# Nanobody substitutions against primosomal replication protein N

The target, primosomal replication protein N: MNASAGAVPVNQVTLEARLAARSDLRFTPAGVAALDFQLAHESMQVEASGERRVACELAAIALGPLAKDLSAVAVGAQLRCRGFLARRYRTGTSVALHVNEFELMEGN

The starting nanobody, numbered sequentially rather than by an antibody scheme: QVQLVETGGGLVQPGGSLRLSCTASGYTPVSGMDNWVRQAPGKGLEWLSGIEVDSGNTYYVDSVKGRFTISRDNAKNTLYLQMNSLQPDDTAVYFCAREEEGSPYDGPDYWGQGTQVTVSS

Here is the predicted structure of the unmutated complex.
Amino acid sequence: MNASAGAVPVNQVTLEARLAARSDLRFTPAGVAALDFQLAHESMQVEASGERRVACELAAIALGPLAKDLSAVAVGAQLRCRGFLARRYRTGTSVALHVNEFELMEGN
Amino acid sequence: QVQLVETGGGLVQPGGSLRLSCTASGYTPVSGMDNWVRQAPGKGLEWLSGIEVDSGNTYYVDSVKGRFTISRDNAKNTLYLQMNSLQPDDTAVYFCAREEEGSPYDGPDYWGQGTQVTVSS
């Protein structure tokens, strides 16, 4: 989470998505729990004055106690995730959502 | 215990080919990025190529594009580098290195011991 002592750039994402896949819980060299998972999103969006169906999959990671919580969530569950985008690796251009908060979504 | 072991290095004539292998043990990855890095005599480390385990996306430094191909056999937990059109400038120790997600700025978390490639007449 970015803590502001002055003006800092915003990097905040909220995404409603299905938990499409997750790894087993792992631990970083520092001993922090980590969970790698995939989010599948579908929605209808207004873009350039038109409505279109959008779909995407996004790599995600959770660290610490949240990783443990997510490791118990059933694959297929609908989630609202909050976090920030960062590069997945030092090289390449792929990004992942670093999730720092989630909620299970009930069917409507 | 995570271990990475490179094999396939050796002596080859200019224009020749080699295929390097890197076998990992101690984990079964579902994500992360596997990399090839080399160090020529008297030089620093040079990143060459990477492959994302989950997506299969590949990346190359410009100097090896078209000559080197990275690939991975996920069932064998083995990383490959096919090197074609080798030139004396490719002489180096070649390392495989693994980068986990969650620490994007700390560099590769695990390194192999390296394998020597020598391109000489």
């Amino acid at each position: 989470m970015n803590a502001s002592a002055g003006a800092v750039p915003v990097n905040q994402v909220t995404l409603e998505a299905r938990l499409a896949a997750r790894s087993d819980l792992r631990f970083t060299p520092a001993g922090v729990a980590a969970l790698d998972f995939q989010l599948a999103h579908e929605s209808m969006q207004v873009e350039a004055s038109g409505e279109r169906r959008v779909a995407c999959e996004l790599a995600a990671i959770a660290l610490g106690p949240l990783a443990k919580d997510l490791s118990a969530v059933a694959v297929g569950a609908q989630l609202r995730c909050r976090g920030f985008l960062a590069r997945r690796y030092r090289t390449g251009t792929s990004v992942a959502l670093h999730v720092n908060e989630f909620e299970l979504m009930e069917g409507n | 215990q995570v271990q990475l072991v490179e094999t396939g290095g050796g002596l080859v004539q200019p224009g020749g080919s080699l295929r390097l292998s890197c076998t990992a043990s101690g984990y079964t990855p579902v994500s992360g990025m596997d990399n090839w890095v080399r160090q020529a005599p008297g030089k620093g480390l040079e990143w060459l190529s990477g492959i994302e385990v989950d997506s299969g996306n590949t990346y190359y430094v410009d100097s090896v594009k078209g000559r080197f191909t990275i690939s991975r056999d996920n069932a064998k937990n083995t990383l490959y580098l096919q090197m074609n059109s080798l030139q004396p400038d490719d002489t180096a120790v070649y390392f495989c290195a693994r980068e986990e997600e969650g620490s994007p700025y700390d560099g590769p978390d695990y390194w192999g011991q390296g394998t020597q490639v020598t391109v000489s007449s």

All structures and binding effects here come from computation, not experiment.

## 1. What does tyrosine in place of the nanobody's Asp106 do?

It is predicted to be highly advantageous. The aspartate in CDR3 only grazes target Arg90. Tyrosine lies against target Arg87, Tyr89 and Arg90, hydrogen-bonds to the Arg87 backbone, and bonds to Arg90 through its own backbone. A broad ring probably suits this surface better than a short acid. This design becomes the template, the basis for further substitutions and comparisons.

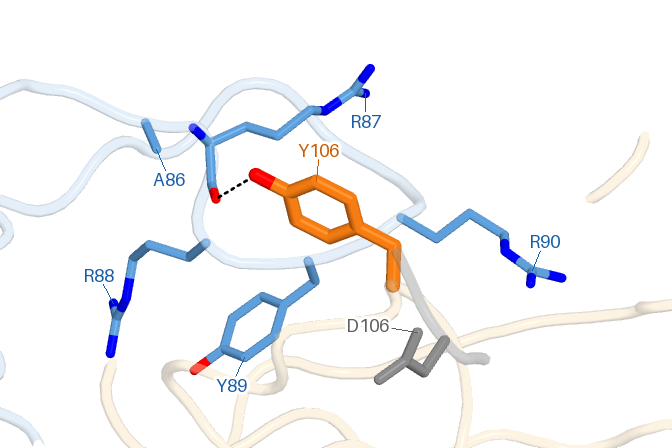
Tyrosine (orange) in place of Asp106 (gray), with target residues Ala86 to Arg90 (blue). Each close-up shows one of several predicted models, with close polar atoms joined by dashes; the description keeps to bonds found in a majority of the models.

## 2. What about tyrosine in place of Met33 and glutamine in place of Tyr106?

By the model, this design is far less likely to bind. In CDR1, Tyr33 keeps methionine's contacts with target Tyr89 and Thr91 and adds a hydrogen bond to Thr91, but Gln106 retains none of the ring's contacts. Either substitution could contribute, and neither is kept.

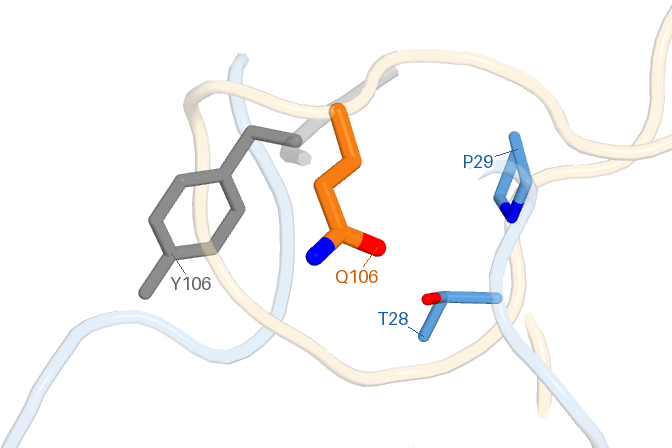
Glutamine in place of Tyr106, with the old binder laid onto the new pose and target Thr28 and Pro29 drawn.

## 3. How does threonine in place of the nanobody's Pro29 fare?

The substitution is predicted to be damaging. Neither residue at this CDR1 position contacts the target consistently, so the effect is probably indirect. Nanobody Val30 and Glu52 gain contacts, but Tyr106 loses its hold on target Arg87 and Tyr89.

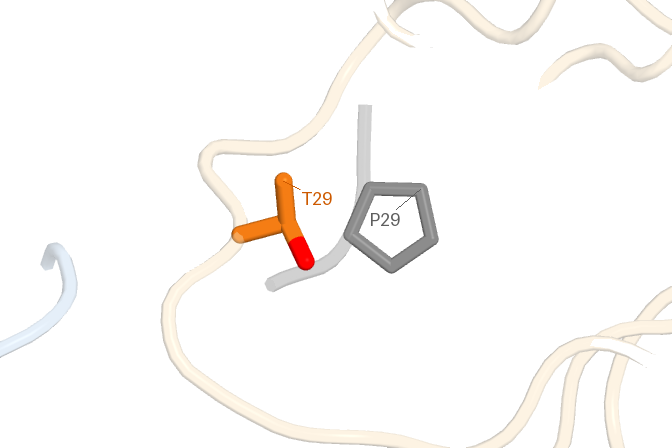
Threonine in place of nanobody Pro29, with no target residue near enough to draw.

## 4. What happens with alanine in place of Tyr106?

Binding becomes less likely, by the model. Tyrosine's contacts with target Arg87, Tyr89 and Arg90 all disappear, presumably because a methyl group cannot span the gap that the ring fills. The template keeps Tyr106.

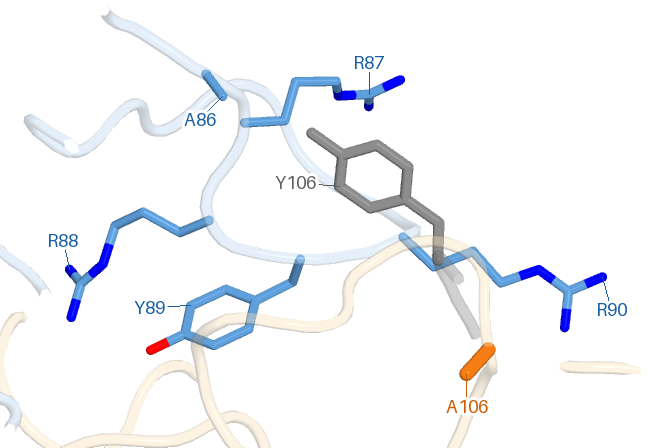
Alanine in place of Tyr106, with target Ala86 to Arg90.

## 5. What comes of phenylalanine in place of Tyr27?

It is predicted to be tolerated, with no clear gain. Neither ring at this CDR1 position makes a lasting contact with the target, so the hydroxyl appears to contribute little. The template stays as it is.

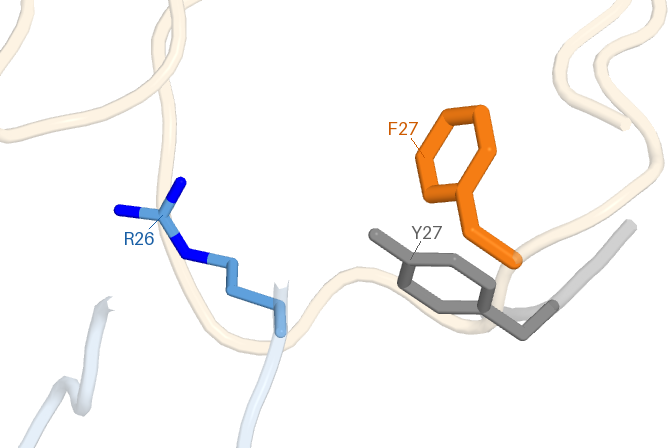
Phenylalanine in place of Tyr27, with target Arg26.

## 6. How do leucine in place of Gly32 and isoleucine in place of Glu100 fare?

The pair is predicted to be severely damaging. In the template, the backbone of Gly32 in CDR1 hydrogen-bonds to target Tyr89, and Glu100 in CDR3 rests against target Arg26. The model cannot place the new design reliably. Leucine may crowd a spot that fits glycine, but the two effects cannot be separated.

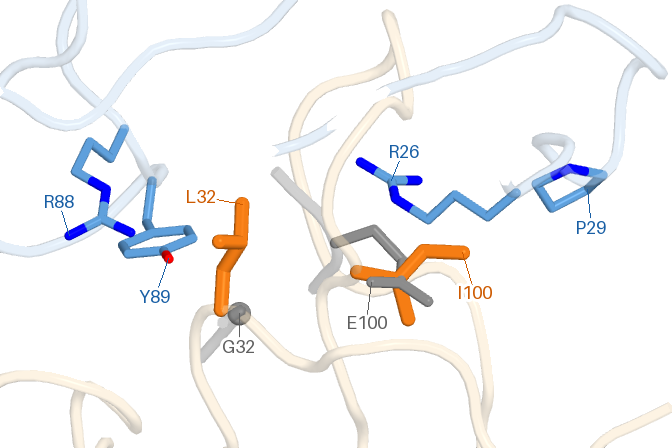
Leucine in place of Gly32 and isoleucine in place of Glu100, laid onto the template's pose with target Arg26, Pro29, Arg88 and Tyr89.

## 7. What does alanine in place of Ser31 do?

By the model, the design is about as likely to bind as the template. In CDR1, serine's hydrogen bond to target Asp36 gives way to simple contact, while nanobody Glu100 gains a salt bridge to target Arg26. The hydrogen bond seems dispensable or compensated, though the template retains serine.

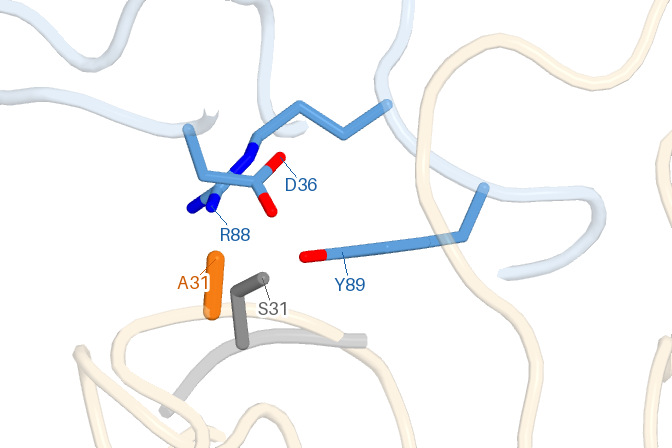
Alanine in place of Ser31, with target Asp36, Arg88 and Tyr89.

## 8. What about tyrosine in place of Met33 alone?

This is predicted to be strongly damaging even with Tyr106 present. Methionine fits against target Tyr89 and Thr91, whereas the tyrosine design has no dependable bound structure. A rigid ring may be too bulky where a flexible chain can adapt.

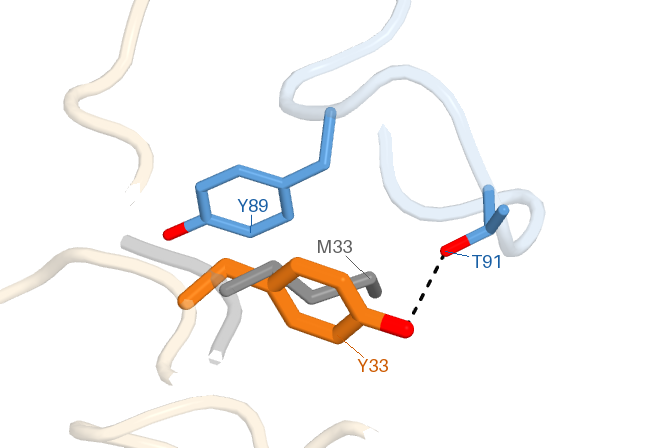
Tyrosine in place of Met33, with target Tyr89 and Thr91.

## 9. What happens with glutamine in place of Glu99?

The model makes this design much less likely to bind. Both residues at this CDR3 position touch target Tyr89 and hydrogen-bond to the Arg90 backbone, so those contacts do not explain the drop. The negative charge may matter beside the target's arginine-rich loop. Nanobody Tyr106 also loses its bond to the target's Arg87 backbone.

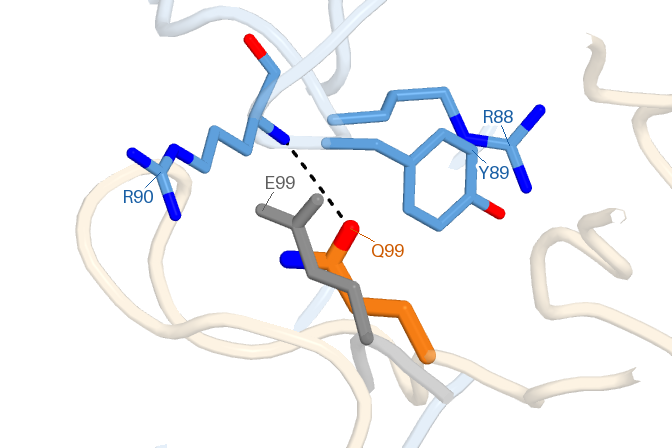
Glutamine in place of Glu99, with target Arg88, Tyr89 and Arg90.

## 10. How does valine in place of Glu100 fare?

Valine is predicted to be advantageous and joins Tyr106 in the template. Where glutamate leans on target Arg26, valine meets target Pro29, whose nonpolar ring plausibly suits a compact hydrophobic partner. Nanobody Glu52 also regains a salt bridge to target Arg88, although some contacts with target Thr91 and Ile61 are lost.

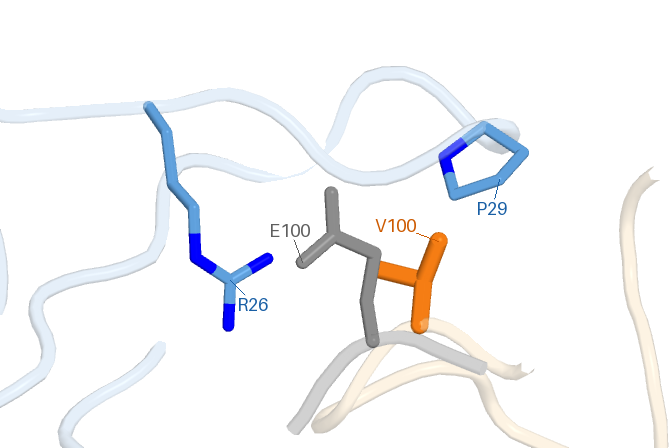
Valine in place of Glu100, with target Arg26 and Pro29.

## 11. What comes of arginine in place of Tyr27 and leucine in place of Glu99?

Together they are predicted to be severely damaging, and the resulting binding position is uncertain. In the template, Tyr27 only brushes target Arg26, while Glu99 hydrogen-bonds to the target's Arg90 backbone. Leucine's side chain offers neither that bond nor a charge, a plausible cause, though arginine may contribute.

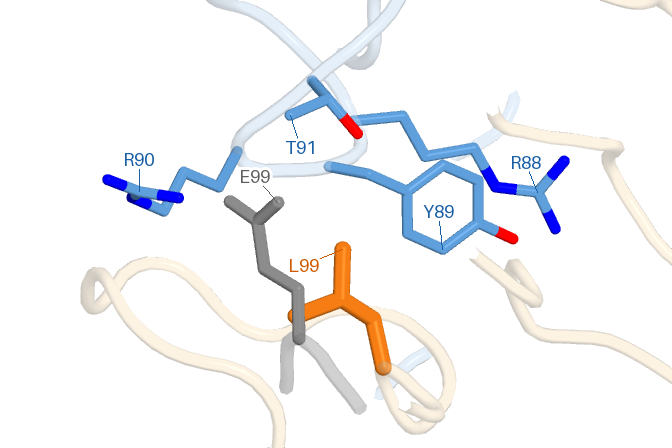
Leucine in place of Glu99, with target Arg88 to Thr91.

## 12. What about tryptophan in place of Tyr27 and arginine in place of Tyr106?

This design is far less likely to bind, by the model. Trp27 loses a faint contact with target Arg26, and Arg106 merely skims target Arg90, giving up the ring's contacts with Arg87 and Tyr89. The nanobody shifts, bringing its Val30 against target Ala21 and Arg22. A positive charge may be unwelcome among the target's arginines, but neither substitution is tested alone.

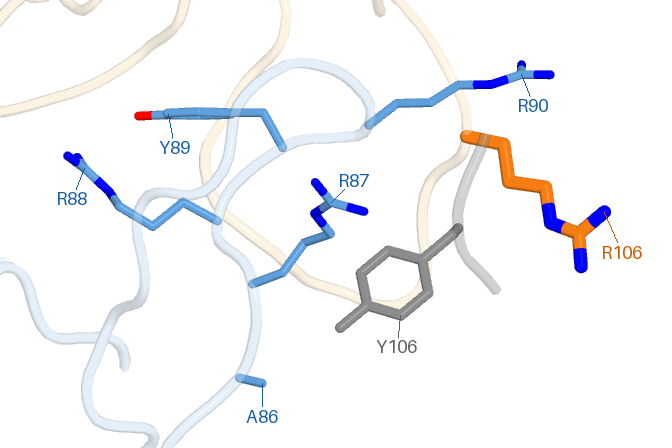
Arginine in place of Tyr106, with target Ala86 to Arg90.

## 13. What does leucine in place of Val100 do?

It is predicted to be damaging, so valine stays. Leucine loses the contact with target Pro29 and only glances off target Arg26 and Tyr89. Both side chains are hydrophobic, which suggests that valine's shorter, beta-branched shape matters.

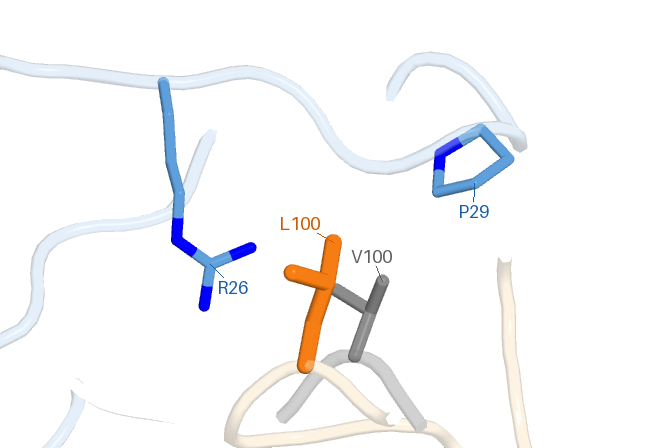
Leucine in place of Val100, with target Arg26 and Pro29.

## 14. How do isoleucine in place of the nanobody's Thr28 and leucine in place of Glu101 fare?

They leave the design much less likely to bind, by the model. Position 28 in CDR1 stays off the interface. In CDR3, Leu101 keeps the backbone hydrogen bond to target Arg26 and adds contacts with target Ile61 and Ala96. It forfeits glutamate's salt bridge to target Arg88 and hydrogen bond to Tyr89, which may outweigh the added packing, although isoleucine's part is unknown.

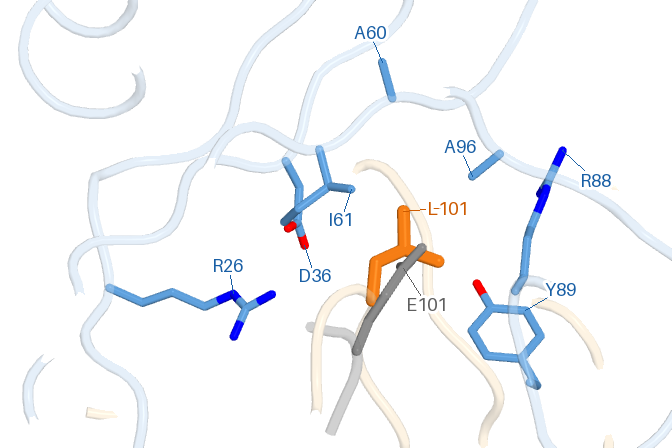
Leucine in place of Glu101, with target Arg26, Asp36, Ile61, Arg88, Tyr89 and Ala96.

## 15. What happens with isoleucine in place of Glu52 and phenylalanine in place of Gly102?

The combination is predicted to be highly damaging and yields no trustworthy complex. In CDR2, isoleucine cannot reproduce glutamate's salt bridge to target Arg88 or its hydrogen bond to Ser94. In CDR3, Gly102 lightly meets target Thr28, Ile61 and Leu63, where a ring may lack room. Either could explain the result.

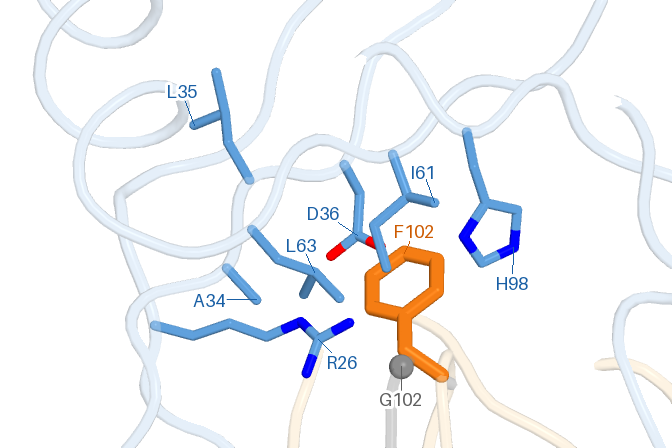
Phenylalanine in place of Gly102, laid onto the template's pose with target Arg26, Asp36, Ile61 and Leu63.

## 16. What comes of arginine in place of Glu101?

Binding is far less likely, by the model, which finds no convincing arrangement for the complex. Glu101 forms a salt bridge with target Arg88 despite lying near the like-charged target Asp36. Arginine might complement that aspartate, but its bulk and its repulsion from target Arg88 and Arg26 probably count for more.

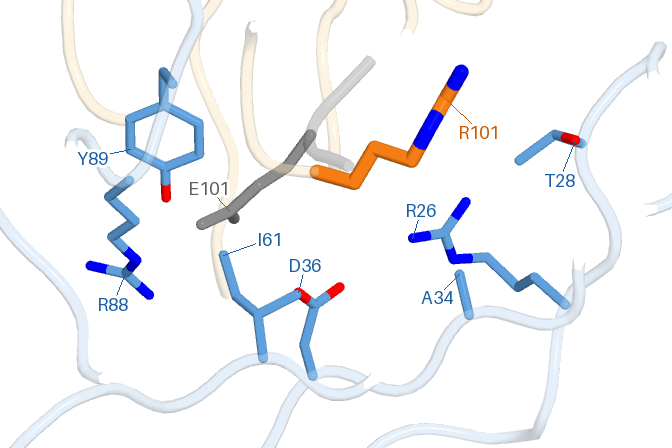
Arginine in place of Glu101, with target Arg26, Asp36, Ile61, Arg88 and Tyr89.

## 17. What about phenylalanine in place of Tyr59 and alanine in place of Glu99?

These are predicted to be strongly damaging, leaving the new contacts unresolved. In CDR2, Tyr59 sits against target Gly92 and hydrogen-bonds to Ser94, a bond that phenylalanine's ring cannot make. Alanine removes the acid that engages the target's Arg90 backbone. The result fits the other losses of Glu99, but the hydroxyl's share is unknown.

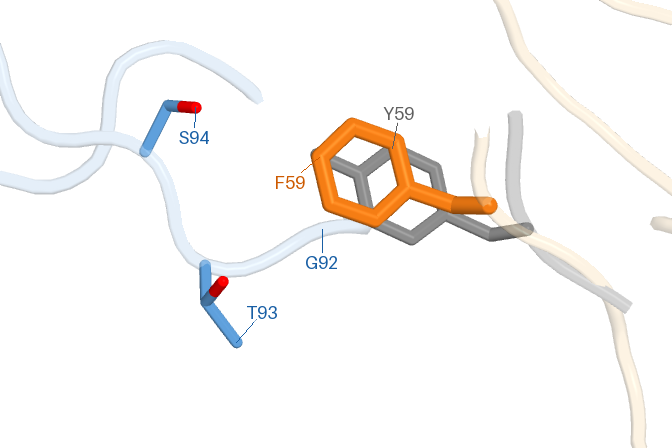
Phenylalanine in place of Tyr59, with target Gly92, Thr93 and Ser94.

## 18. What does alanine in place of Tyr106 do with Val100 present?

Here it is predicted to be severely damaging. Alanine keeps just a trace of contact with target Arg90 and none with Arg87 or Tyr89. Nanobody Val100 and Tyr110 also part from target Pro29, suggesting that the ring helps seat the rest of CDR3.

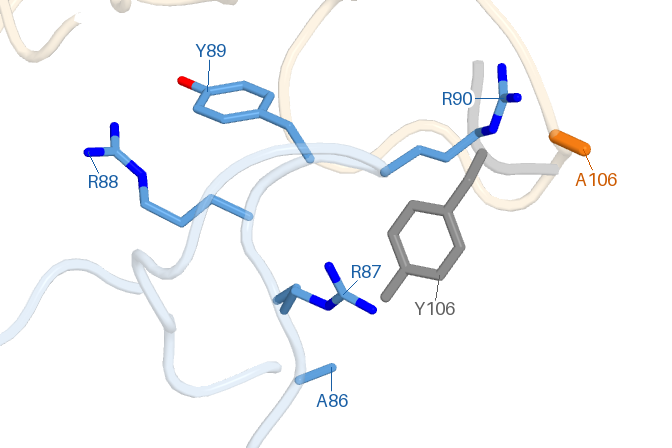
Alanine in place of Tyr106, with target Ala86 to Arg90.

## 19. How do threonine in place of the nanobody's Pro29 and alanine in place of Gly32 fare?

The design is more likely to bind, by the model, and both substitutions are kept. Thr29 reaches target Arg26, which proline does not, and Ala32 preserves glycine's backbone hydrogen bond to target Tyr89. The pair may reshape CDR1 favorably. Threonine alone is predicted to be damaging in an earlier template and alanine is never tested alone, so neither takes the credit.

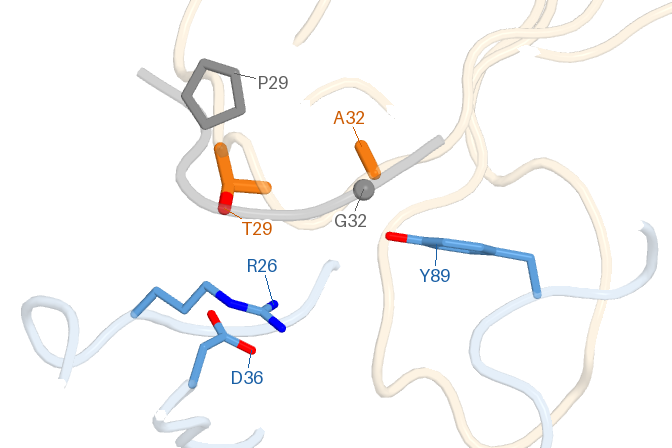
Threonine in place of nanobody Pro29 and alanine in place of Gly32, with target Arg26, Asp36 and Tyr89.

## Which design comes out best?

Design 19, carrying Thr29, Ala32, Val100 and Tyr106, ranks highest. By the model, it is far more likely to bind than the starting nanobody, and its interface is predicted with confidence.

Its sequence: QVQLVETGGGLVQPGGSLRLSCTASGYTTVSAMDNWVRQAPGKGLEWLSGIEVDSGNTYYVDSVKGRFTISRDNAKNTLYLQMNSLQPDDTAVYFCAREVEGSPYYGPDYWGQGTQVTVSS

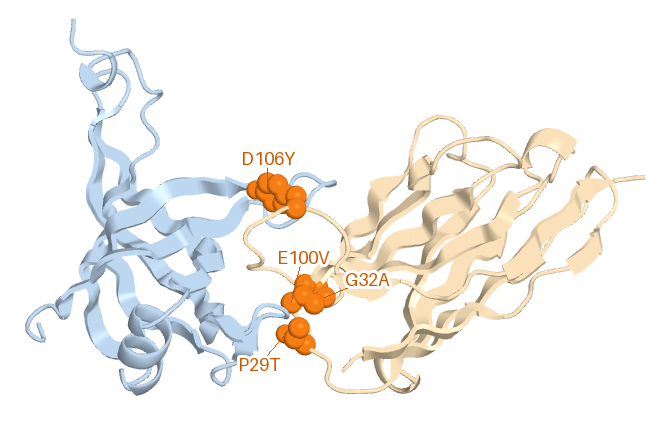
The final complex, with the target in pale blue, the nanobody in pale orange and the side chains that differ from the start as orange spheres.

## What does this target want from a binder?

The predictions favor a binder that surrounds the target's Arg87 to Ser94 stretch with acidic and aromatic side chains. In CDR3, they favor tyrosine at 106 to cover target Arg87, Tyr89 and Arg90, glutamate at 99 for the target's Arg90 backbone, and glutamate at 101 to pair with target Arg88. A compact valine at 100 suits target Pro29. In CDR2, Glu52 and Asp54 also form salt bridges with target Arg88, though their individual worth is untested.

In CDR1, the predictions favor flexible methionine at 33 and a small residue at 32, both beside target Tyr89, with threonine at 29 favored only in the design that also has Ala32. Nanobody positions 27 and 31 tolerate conservative substitutions.

The predictions argue against neutralizing the nanobody's Glu99, reversing the charge of Glu101, removing the ring at 106, or putting bulkier side chains in place of Met33 and Val100.